# Tuning an antibody Fv against a DUF6514 family protein

Target, from Candidatus Pseudoruminococcus: MKHYSITVTELYDDELKQLTIYGIEYSNGERKLVITDITEDYKRLKRLVDLCNELELEVSQLNDVVEDFLSE

Starting Fv: VH: EVQLVQSGAEVKKPGESLKISCKASGYNFKFLILGWVRQMPGKGLEWMGIIDIDESNTRYSPSFQGQVTISADKSISTAYLQWSSLKASDTAMYYCARESLTGYLYDYWGQGTLVTVSS VL: DIQMTQSPSSLSASVGDRVTITCQASQDIGDDLNWYQQKPGKAPKLLIYDADKLQTGVPSRFSGSGSGTDFTLTISSLQPEDIATYYCQQYYILFDNTFGQGTKVEIK

Folding the sequences together gives this model.
Amino acid sequence: MKHYSITVTELYDDELKQLTIYGIEYSNGERKLVITDITEDYKRLKRLVDLCNELELEVSQLNDVVEDFLSE
Amino acid sequence: EVQLVQSGAEVKKPGESLKISCKASGYNFKFLILGWVRQMPGKGLEWMGIIDIDESNTRYSPSFQGQVTISADKSISTAYLQWSSLKASDTAMYYCARESLTGYLYDYWGQGTLVTVSS
Amino acid sequence: DIQMTQSPSSLSASVGDRVTITCQASQDIGDDLNWYQQKPGKAPKLLIYDADKLQTGVPSRFSGSGSGTDFTLTISSLQPEDIATYYCQQYYILFDNTFGQGTKVEIK
Repeated sequence: MKHYSITVTELYDDELKQLTIYGIEYSNGERKLVITDITEDYKRLKRLVDLCNELELEVSQLNDVVEDFLSE
Repeated sequence: EVQLVQSGAEVKKPGESLKISCKASGYNFKFLILGWVRQMPGKGLEWMGIIDIDESNTRYSPSFQGQVTISADKSISTAYLQWSSLKASDTAMYYCARESLTGYLYDYWGQGTLVTVSS
Repeated sequence: DIQMTQSPSSLSASVGDRVTITCQASQDIGDDLNWYQQKPGKAPKLLIYDADKLQTGVPSRFSGSGSGTDFTLTISSLQPEDIATYYCQQYYILFDNTFGQGTKVEIK
């Protein structure tokens, strides 16, 4: 069962430049936690999400994992 | 500096048990994934499996599922590779390596543990 | 399982030669390919990640290229310290990492 998914945030500026930023969402049907705006790098974020699902990461560790991800 | 230090070489007989270790130090990661890689004499590298040190979650290569046990002790940042009954075909060099969260790659390697199994 | 096939199995070259090693995947893996160097008696060391990105501290004579199924590691000018076995590794499927069989490089 996959509890983690990718979030997408689309941003526009006055120059009509589109910026796509990715984040991670946890949901188990009863609890939901979202961390938006983690990275513009889809490939690296998708790998993080897949890792969280495969290892069945406890949601209490999610912030620590995201901190490690950003510091790499 | 991140270091993975493995336990020393082992000489064993078939049927004996063995547990080898890999201790991580010098890192500032809050989340640590360690993998084990076998290299039989004169052969290439074979991925065996990984462990999330914090939650002791494991994943095994199909070739090694049921053949070895991977475990961890978070309190000392150590992963283990264990056989309940060694075979001569288990003679190999065993490496531990850290899996990066961003690169999905083994960026730090232990020095290796040579295991020799002979009668 | 994704199969990784390296060519050649071994080669001999002179100092200063350009050396090319290839790796072929049994299916499209995008750029999810790493290259490792293993010197005799030593642990492997990461050289190239994501097919073409040079790891920190690796000499610039090393480069990688390719995507999909065909990948190449190039040493632009072979040096004596480059005697090693080189391995490609795919990471396309999480926790199903496969290595190629290796390419042994020697100096003539």

The site was mostly helical, with a hydrophobic patch (Leu51, Leu55, Val65, Phe69) bordered by basic Lys43, Arg44 and Arg47 and acidic Glu54, Asp68 and Glu72. Antibody residues are marked HC (heavy chain) or LC (light chain) and numbered sequentially along each chain; unmarked residues are the target's.

All structures and binding effects here were computed, and none was tested experimentally. Each candidate was built on, and compared with, the best design so far, called the template.

## HC Ile33 to Leu

This variant was predicted to be a worse binder than the template. HC Ile33 had packed against Leu51 and Leu55, and its isomer gave no reliable pose, hinting that side-chain shape mattered here.

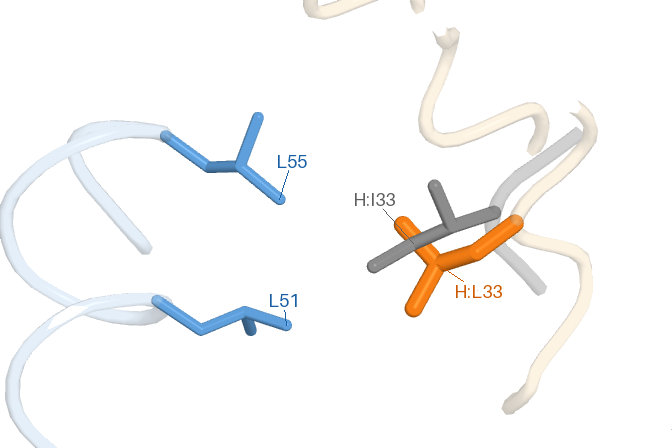
HC Ile33 to Leu, overlaid on the earlier pose by Leu51 and Leu55, with the old side chain gray, the new orange and target residues blue. In every panel, a dashed line is a polar contact in that particular model; the text follows the consensus of the predictions, so the two can differ.

## HC Thr102 to Ser, LC Leu94 to Pro

Relative to the template, this pair was expected to bind far worse. HC Thr102 had touched Arg44 and Phe69 and hydrogen-bonded to Glu72, while LC Leu94 lay against Asp50, Leu51 and Glu54. Without a dependable pose, the cause stayed unclear.

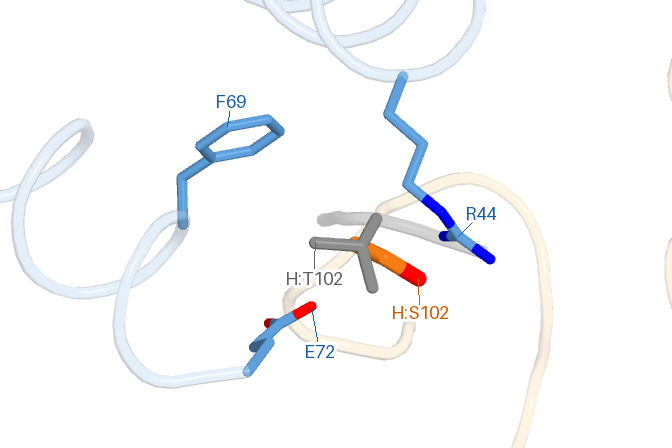
HC Thr102 to Ser, overlaid on the earlier pose by Arg44, Phe69 and Glu72.

## HC Leu101 to Arg, HC Thr102 to Ile

The candidate bearing these changes greatly underperformed the template in the predictions, and its placement was uncertain. HC Leu101 had packed against Asp68, Phe69 and Glu72; arginine may have put a charge too close to the hydrophobic patch.

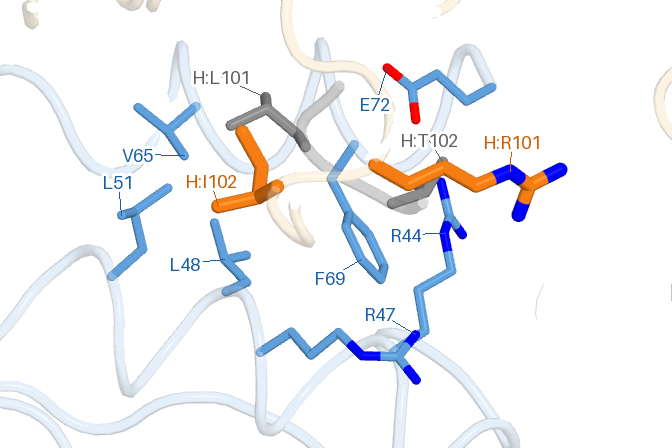
HC Leu101 to Arg and HC Thr102 to Ile near Arg44, Phe69 and Glu72.

## HC Glu55 to Gln

This variant was a better predicted binder and became the template. The amide kept the hydrogen bond to the Glu58 backbone, added others to Gln61 and the Leu55 backbone, and packed against Leu57. Glutamine can donate hydrogen bonds and carries no charge, which probably suited a loop containing Glu56 and Glu58.

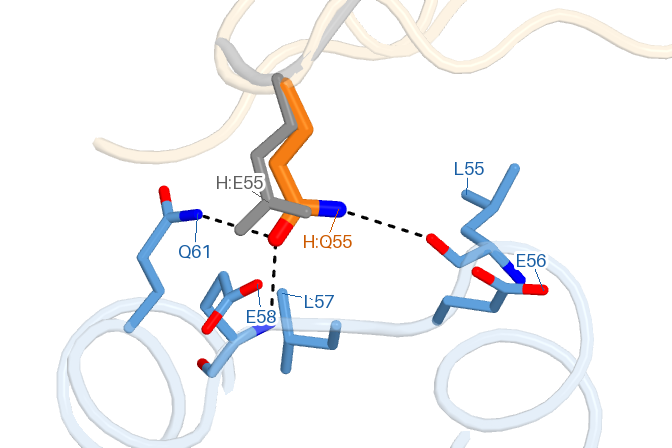
HC Glu55 to Gln beside Leu55, Leu57, Glu58 and Gln61.

## HC Asn28 to Lys, Phe31 to His, Thr102 to Gln and Gly103 to His

Relative to the template, this set was expected to bind better, and all four changes were kept. HC His31 hydrogen-bonded to Gln61 while still touching Val65. HC Gln102 gave up Arg44 packing but bonded to the Phe69 backbone, and HC His103 bonded to Arg44, where glycine had offered no side chain. HC Lys28 only grazed the target. The new hydrogen bonds plausibly helped, though no change was isolated.

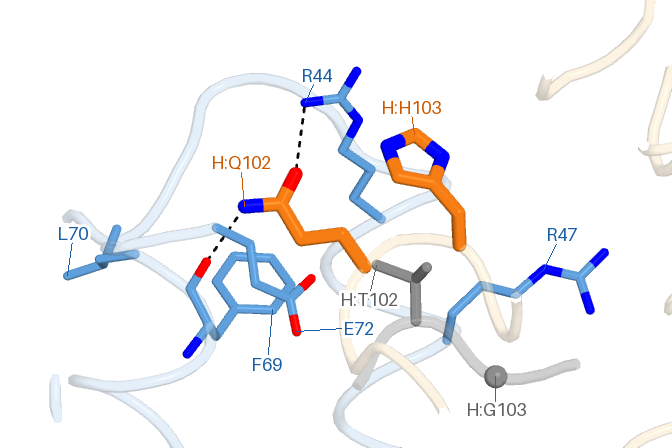
HC Thr102 to Gln and HC Gly103 to His near Arg44, Phe69 and Glu72.

## HC Gln55 to Phe, LC Phe95 to Glu

The candidate bearing these changes fell far below the template in predicted binding. HC Phe55 touched Gln61 but could not make the amide's hydrogen bonds. LC Glu95 lost the ring's packing on Leu51, Glu54 and Leu55, a surface that likely disfavored an acid.

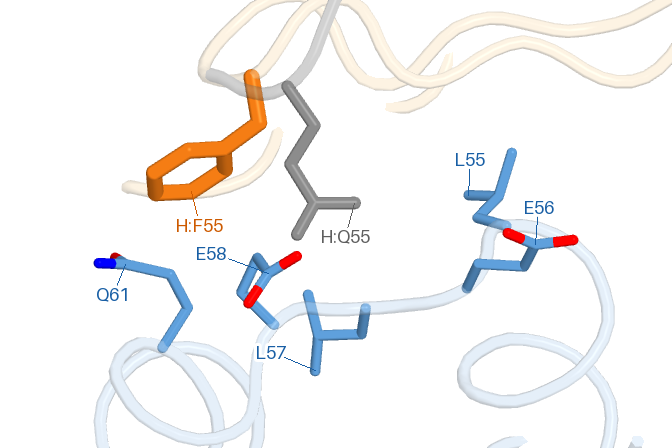
HC Gln55 to Phe beside Leu55, Glu58 and Gln61.

## HC Gln55 to Val, HC Gln102 to Ile

This variant was modelled as a much worse binder than the template. HC Val55 hardly reached the target, and HC Ile102 packed against Arg44, Phe69 and Glu72 without hydrogen bonding. Nonpolar contact apparently could not replace the two amides.

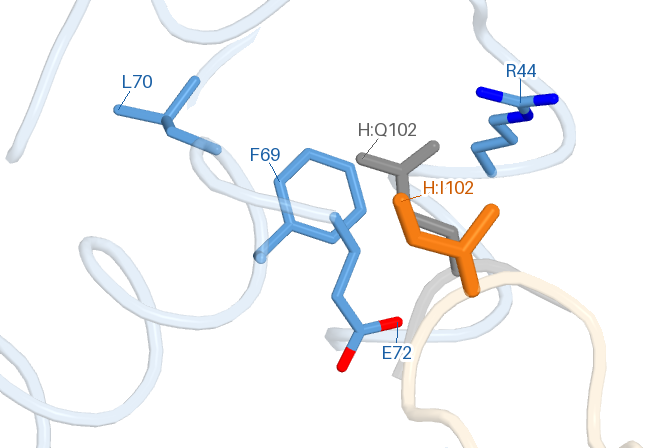
HC Gln102 to Ile near Arg44, Phe69 and Glu72.

## HC Arg98 to Lys

Relative to the template, lysine was expected to bind worse. The Glu72 salt bridge survived, so charge alone seemed insufficient. HC Leu101 lost contact with Val65, but gains elsewhere left the explanation uncertain.

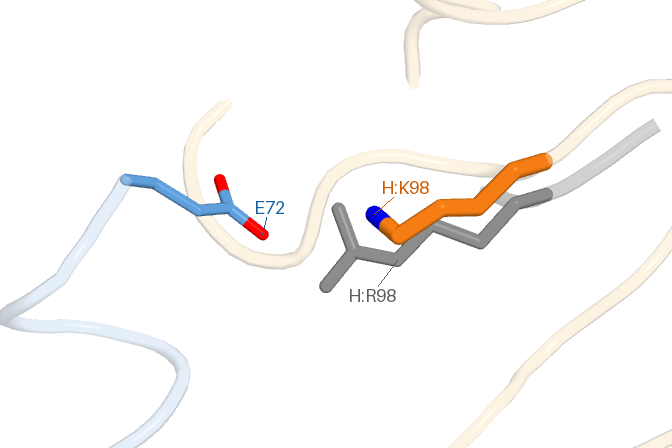
HC Arg98 to Lys beside Glu72.

## HC Lys30 to Tyr, Asp52 to Met and Gln55 to Tyr, with LC Phe95 to Arg

The candidate bearing these changes underperformed the template in the predictions. HC Tyr30 gave up the Glu67 salt bridge, and HC Tyr55 the bonds to the target backbone. HC Met52 added Leu57 packing. LC Arg95 paired with Glu54 but left both leucines and approached the like-charged Arg47.

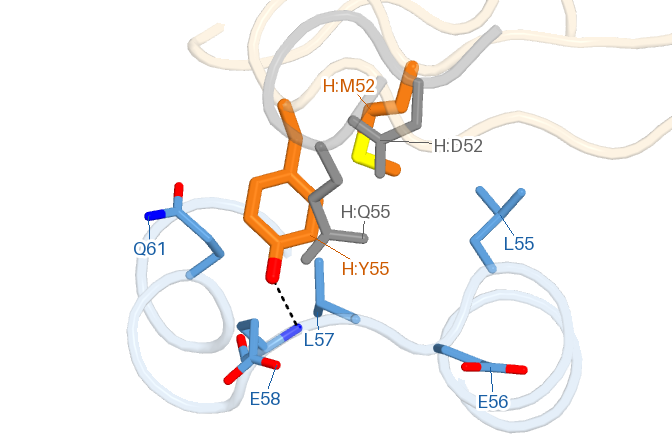
HC Gln55 to Tyr and HC Asp52 to Met near Leu55, Leu57, Glu58 and Gln61.

## HC Arg98 to Tyr, HC Gln102 to Met

This variant was a far worse predicted binder than the template. Neutral HC Tyr98 could not form the Glu72 salt bridge. HC Met102 stayed on Glu72 but lost both packing and hydrogen bonding to Phe69.

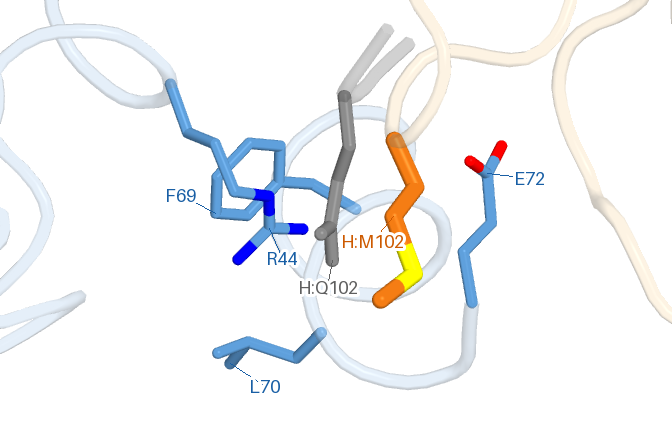
HC Gln102 to Met near Phe69 and Glu72.

## LC Ile29 to Val, LC Leu94 to Val

Relative to the template, this pair was expected to bind better, and both were carried forward. LC position 29 made no lasting contact either way, and LC Val94 touched Leu51 and Glu54 as leucine had. Elsewhere, HC Ser100 bonded to Glu72 and LC Asp50 paired with Lys43, while other contacts lapsed. Any benefit may have been indirect.

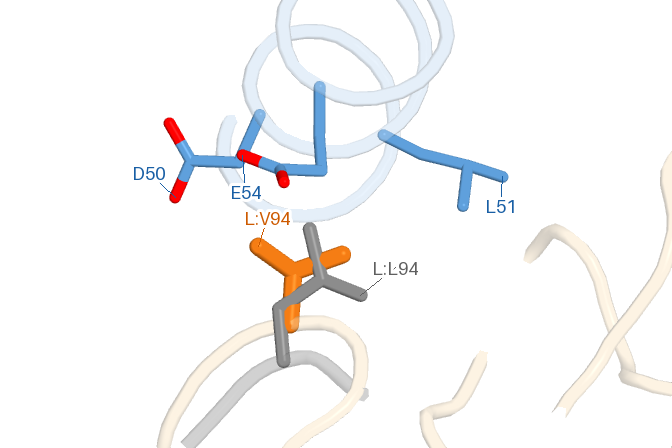
LC Leu94 to Val beside Asp50, Leu51 and Glu54.

## HC Asn57 to Glu, Leu101 to Ala and Tyr104 to Trp, with LC Tyr49 to Trp

The candidate bearing these changes greatly underperformed the template in modelling and had no trustworthy pose. The changes put at risk the backbone bonds from HC Asn57 to Leu55 and HC Tyr104 to Arg47. Alanine was also probably too short to cover Val65 and Phe69.

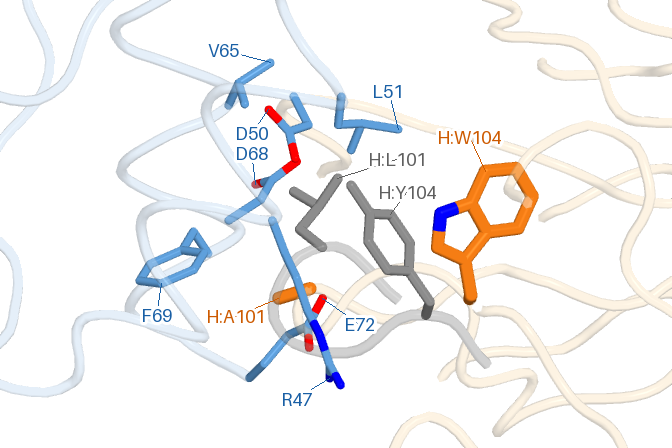
HC Leu101 to Ala and HC Tyr104 to Trp, overlaid on the earlier pose by Arg47, Val65 and Phe69.

## HC Asp52 to Tyr and Gln102 to Arg, with LC Asp32 to Tyr and Val94 to Leu

This variant was computed to be a much worse binder than the template. HC Tyr52 gained a Gln61 hydrogen bond, and LC Leu94 swapped Glu54 contact for Asp50. However, LC Tyr32 forfeited salt bridges to Lys43 and Arg47, while HC Arg102 lost the Phe69 bond and lay against Arg44. Poorer charge matching was a plausible cause.

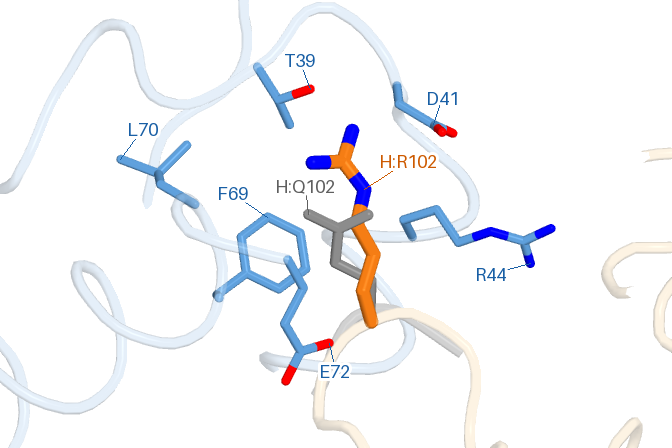
HC Gln102 to Arg near Arg44, Phe69 and Glu72.

## HC His31 to Arg, Ile33 to Pro, Arg59 to Lys and Tyr104 to Phe

Relative to the template, this set was expected to bind far worse. The original residues had engaged Gln61, the two leucines, Glu54 and Arg47, respectively. No reliable pose emerged to show which change mattered.

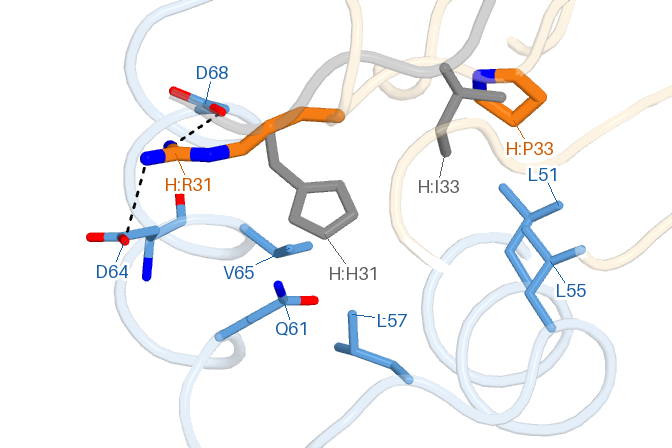
HC His31 to Arg and HC Ile33 to Pro near Leu51, Leu55, Gln61 and Val65.

## HC Arg98 to Lys, Leu101 to Gln and Tyr104 to Lys, with LC Phe95 to Leu

The candidate bearing these changes trailed the template badly in predicted binding. HC Gln101 stopped packing on Val65, Asp68 and Phe69, and HC Lys104 left Arg47, perhaps repelled. HC Lys98 kept the salt bridge, and LC Leu95 kept the ring's partners.

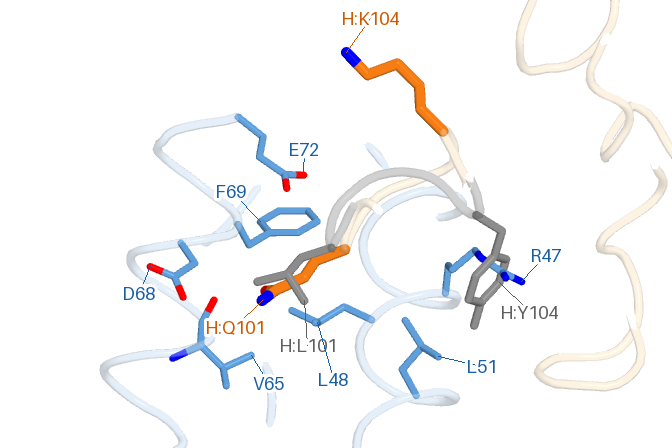
HC Leu101 to Gln and HC Tyr104 to Lys near Arg47, Val65 and Phe69.

## HC Arg59 to Tyr and Leu101 to Ile, with LC Asp31 to Met and Tyr49 to Arg

This variant was predicted to be a far worse binder than the template. HC Ile101 kept its contacts and added Leu51, and LC Arg49 made no steady contact. The likelier costs were two lost salt bridges, HC Arg59 to Glu54 and LC Asp31 to Lys43.

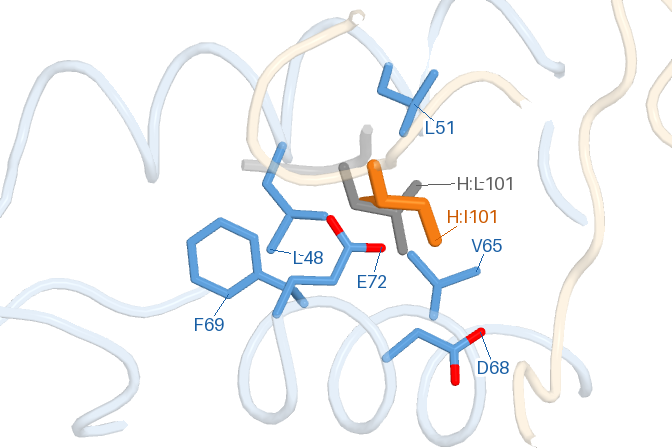
HC Leu101 to Ile near Leu51, Val65 and Phe69.

## HC Ile33 to Leu, LC Val94 to Leu

Relative to the template, this pair was expected to bind worse. Both positions kept their partners, but the links from HC Ser100 to Glu72 and LC Asp50 to Lys43 disappeared. HC Leu33 had already been unfavorable alone, so the share due to LC Leu94 was unknown.

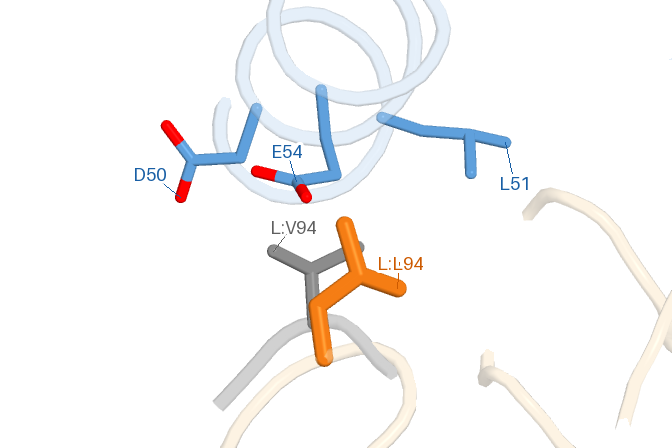
LC Val94 to Leu beside Asp50, Leu51 and Glu54.

## HC Lys28 to Arg and Asp52 to Asn, with LC Asp32 to Glu and Tyr49 to Phe

The candidate bearing these changes greatly underperformed the template in the predictions. LC Glu32 lost both salt bridges despite keeping its charge, suggesting that length mattered. HC Arg28 dropped the Ser71 backbone bond that lysine made in this template. HC Asn52 still touched Leu55, and LC Phe49 stayed off the target.

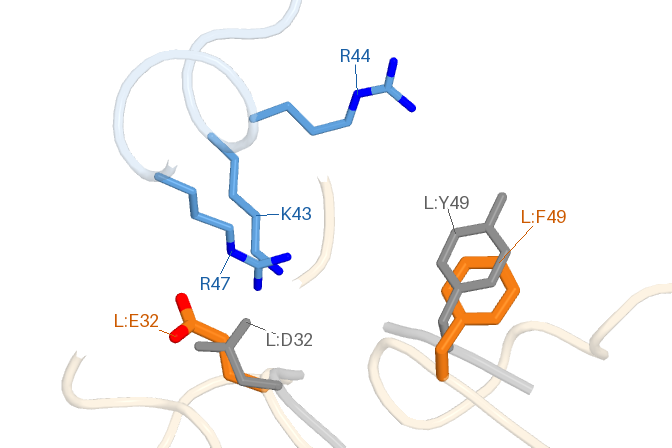
LC Asp32 to Glu and LC Tyr49 to Phe near Lys43, Arg44 and Arg47.

## The resulting design and the target's preferences

Best design overall: VH: EVQLVQSGAEVKKPGESLKISCKASGYKFKHLILGWVRQMPGKGLEWMGIIDIDQSNTRYSPSFQGQVTISADKSISTAYLQWSSLKASDTAMYYCARESLQHYLYDYWGQGTLVTVSS VL: DIQMTQSPSSLSASVGDRVTITCQASQDVGDDLNWYQQKPGKAPKLLIYDADKLQTGVPSRFSGSGSGTDFTLTISSLQPEDIATYYCQQYYIVFDNTFGQGTKVEIK

It carried HC Lys28, His31, Gln55, Gln102 and His103, plus LC Val29 and Val94. It was predicted to bind far better than the starting Fv, with a confidently modelled interface.

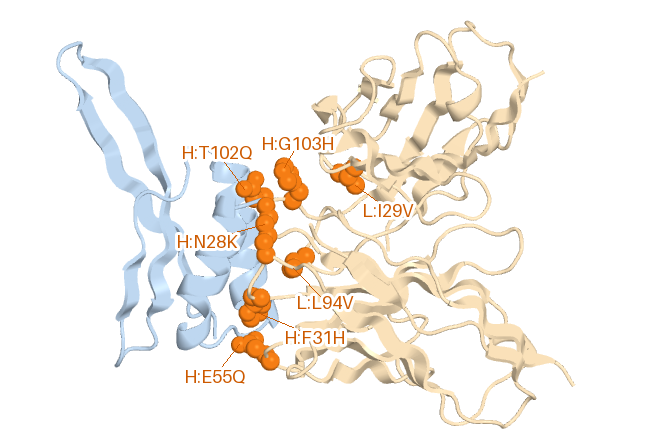
The final complex, with the target pale blue, the binder pale orange and side chains differing from the start as orange spheres.

The predictions favored nonpolar side chains over the hydrophobic patch: HC Ile33, LC Val94 and LC Phe95 on Leu51 and its neighbors, and HC Leu101 on Val65 and Phe69. Around it they favored hydrogen bonding, most clearly from HC Gln55 to the Leu55 and Glu58 backbone, and also from HC His31, Gln102, His103 and Tyr104.

At the rim they favored opposite charges: LC Asp31, Asp32 and Asp50 facing Lys43, Arg44 and Arg47, with HC Lys30 on Asp64 and Glu67, HC Arg59 on Glu54 and HC Arg98 on Glu72.

They argued against charged residues on the patch, removing salt bridges, and trading the two glutamines for nonpolar side chains, although that evidence came from combined changes. Even the conservative HC Ile33 to Leu and HC Arg98 to Lys each lowered predicted binding on their own.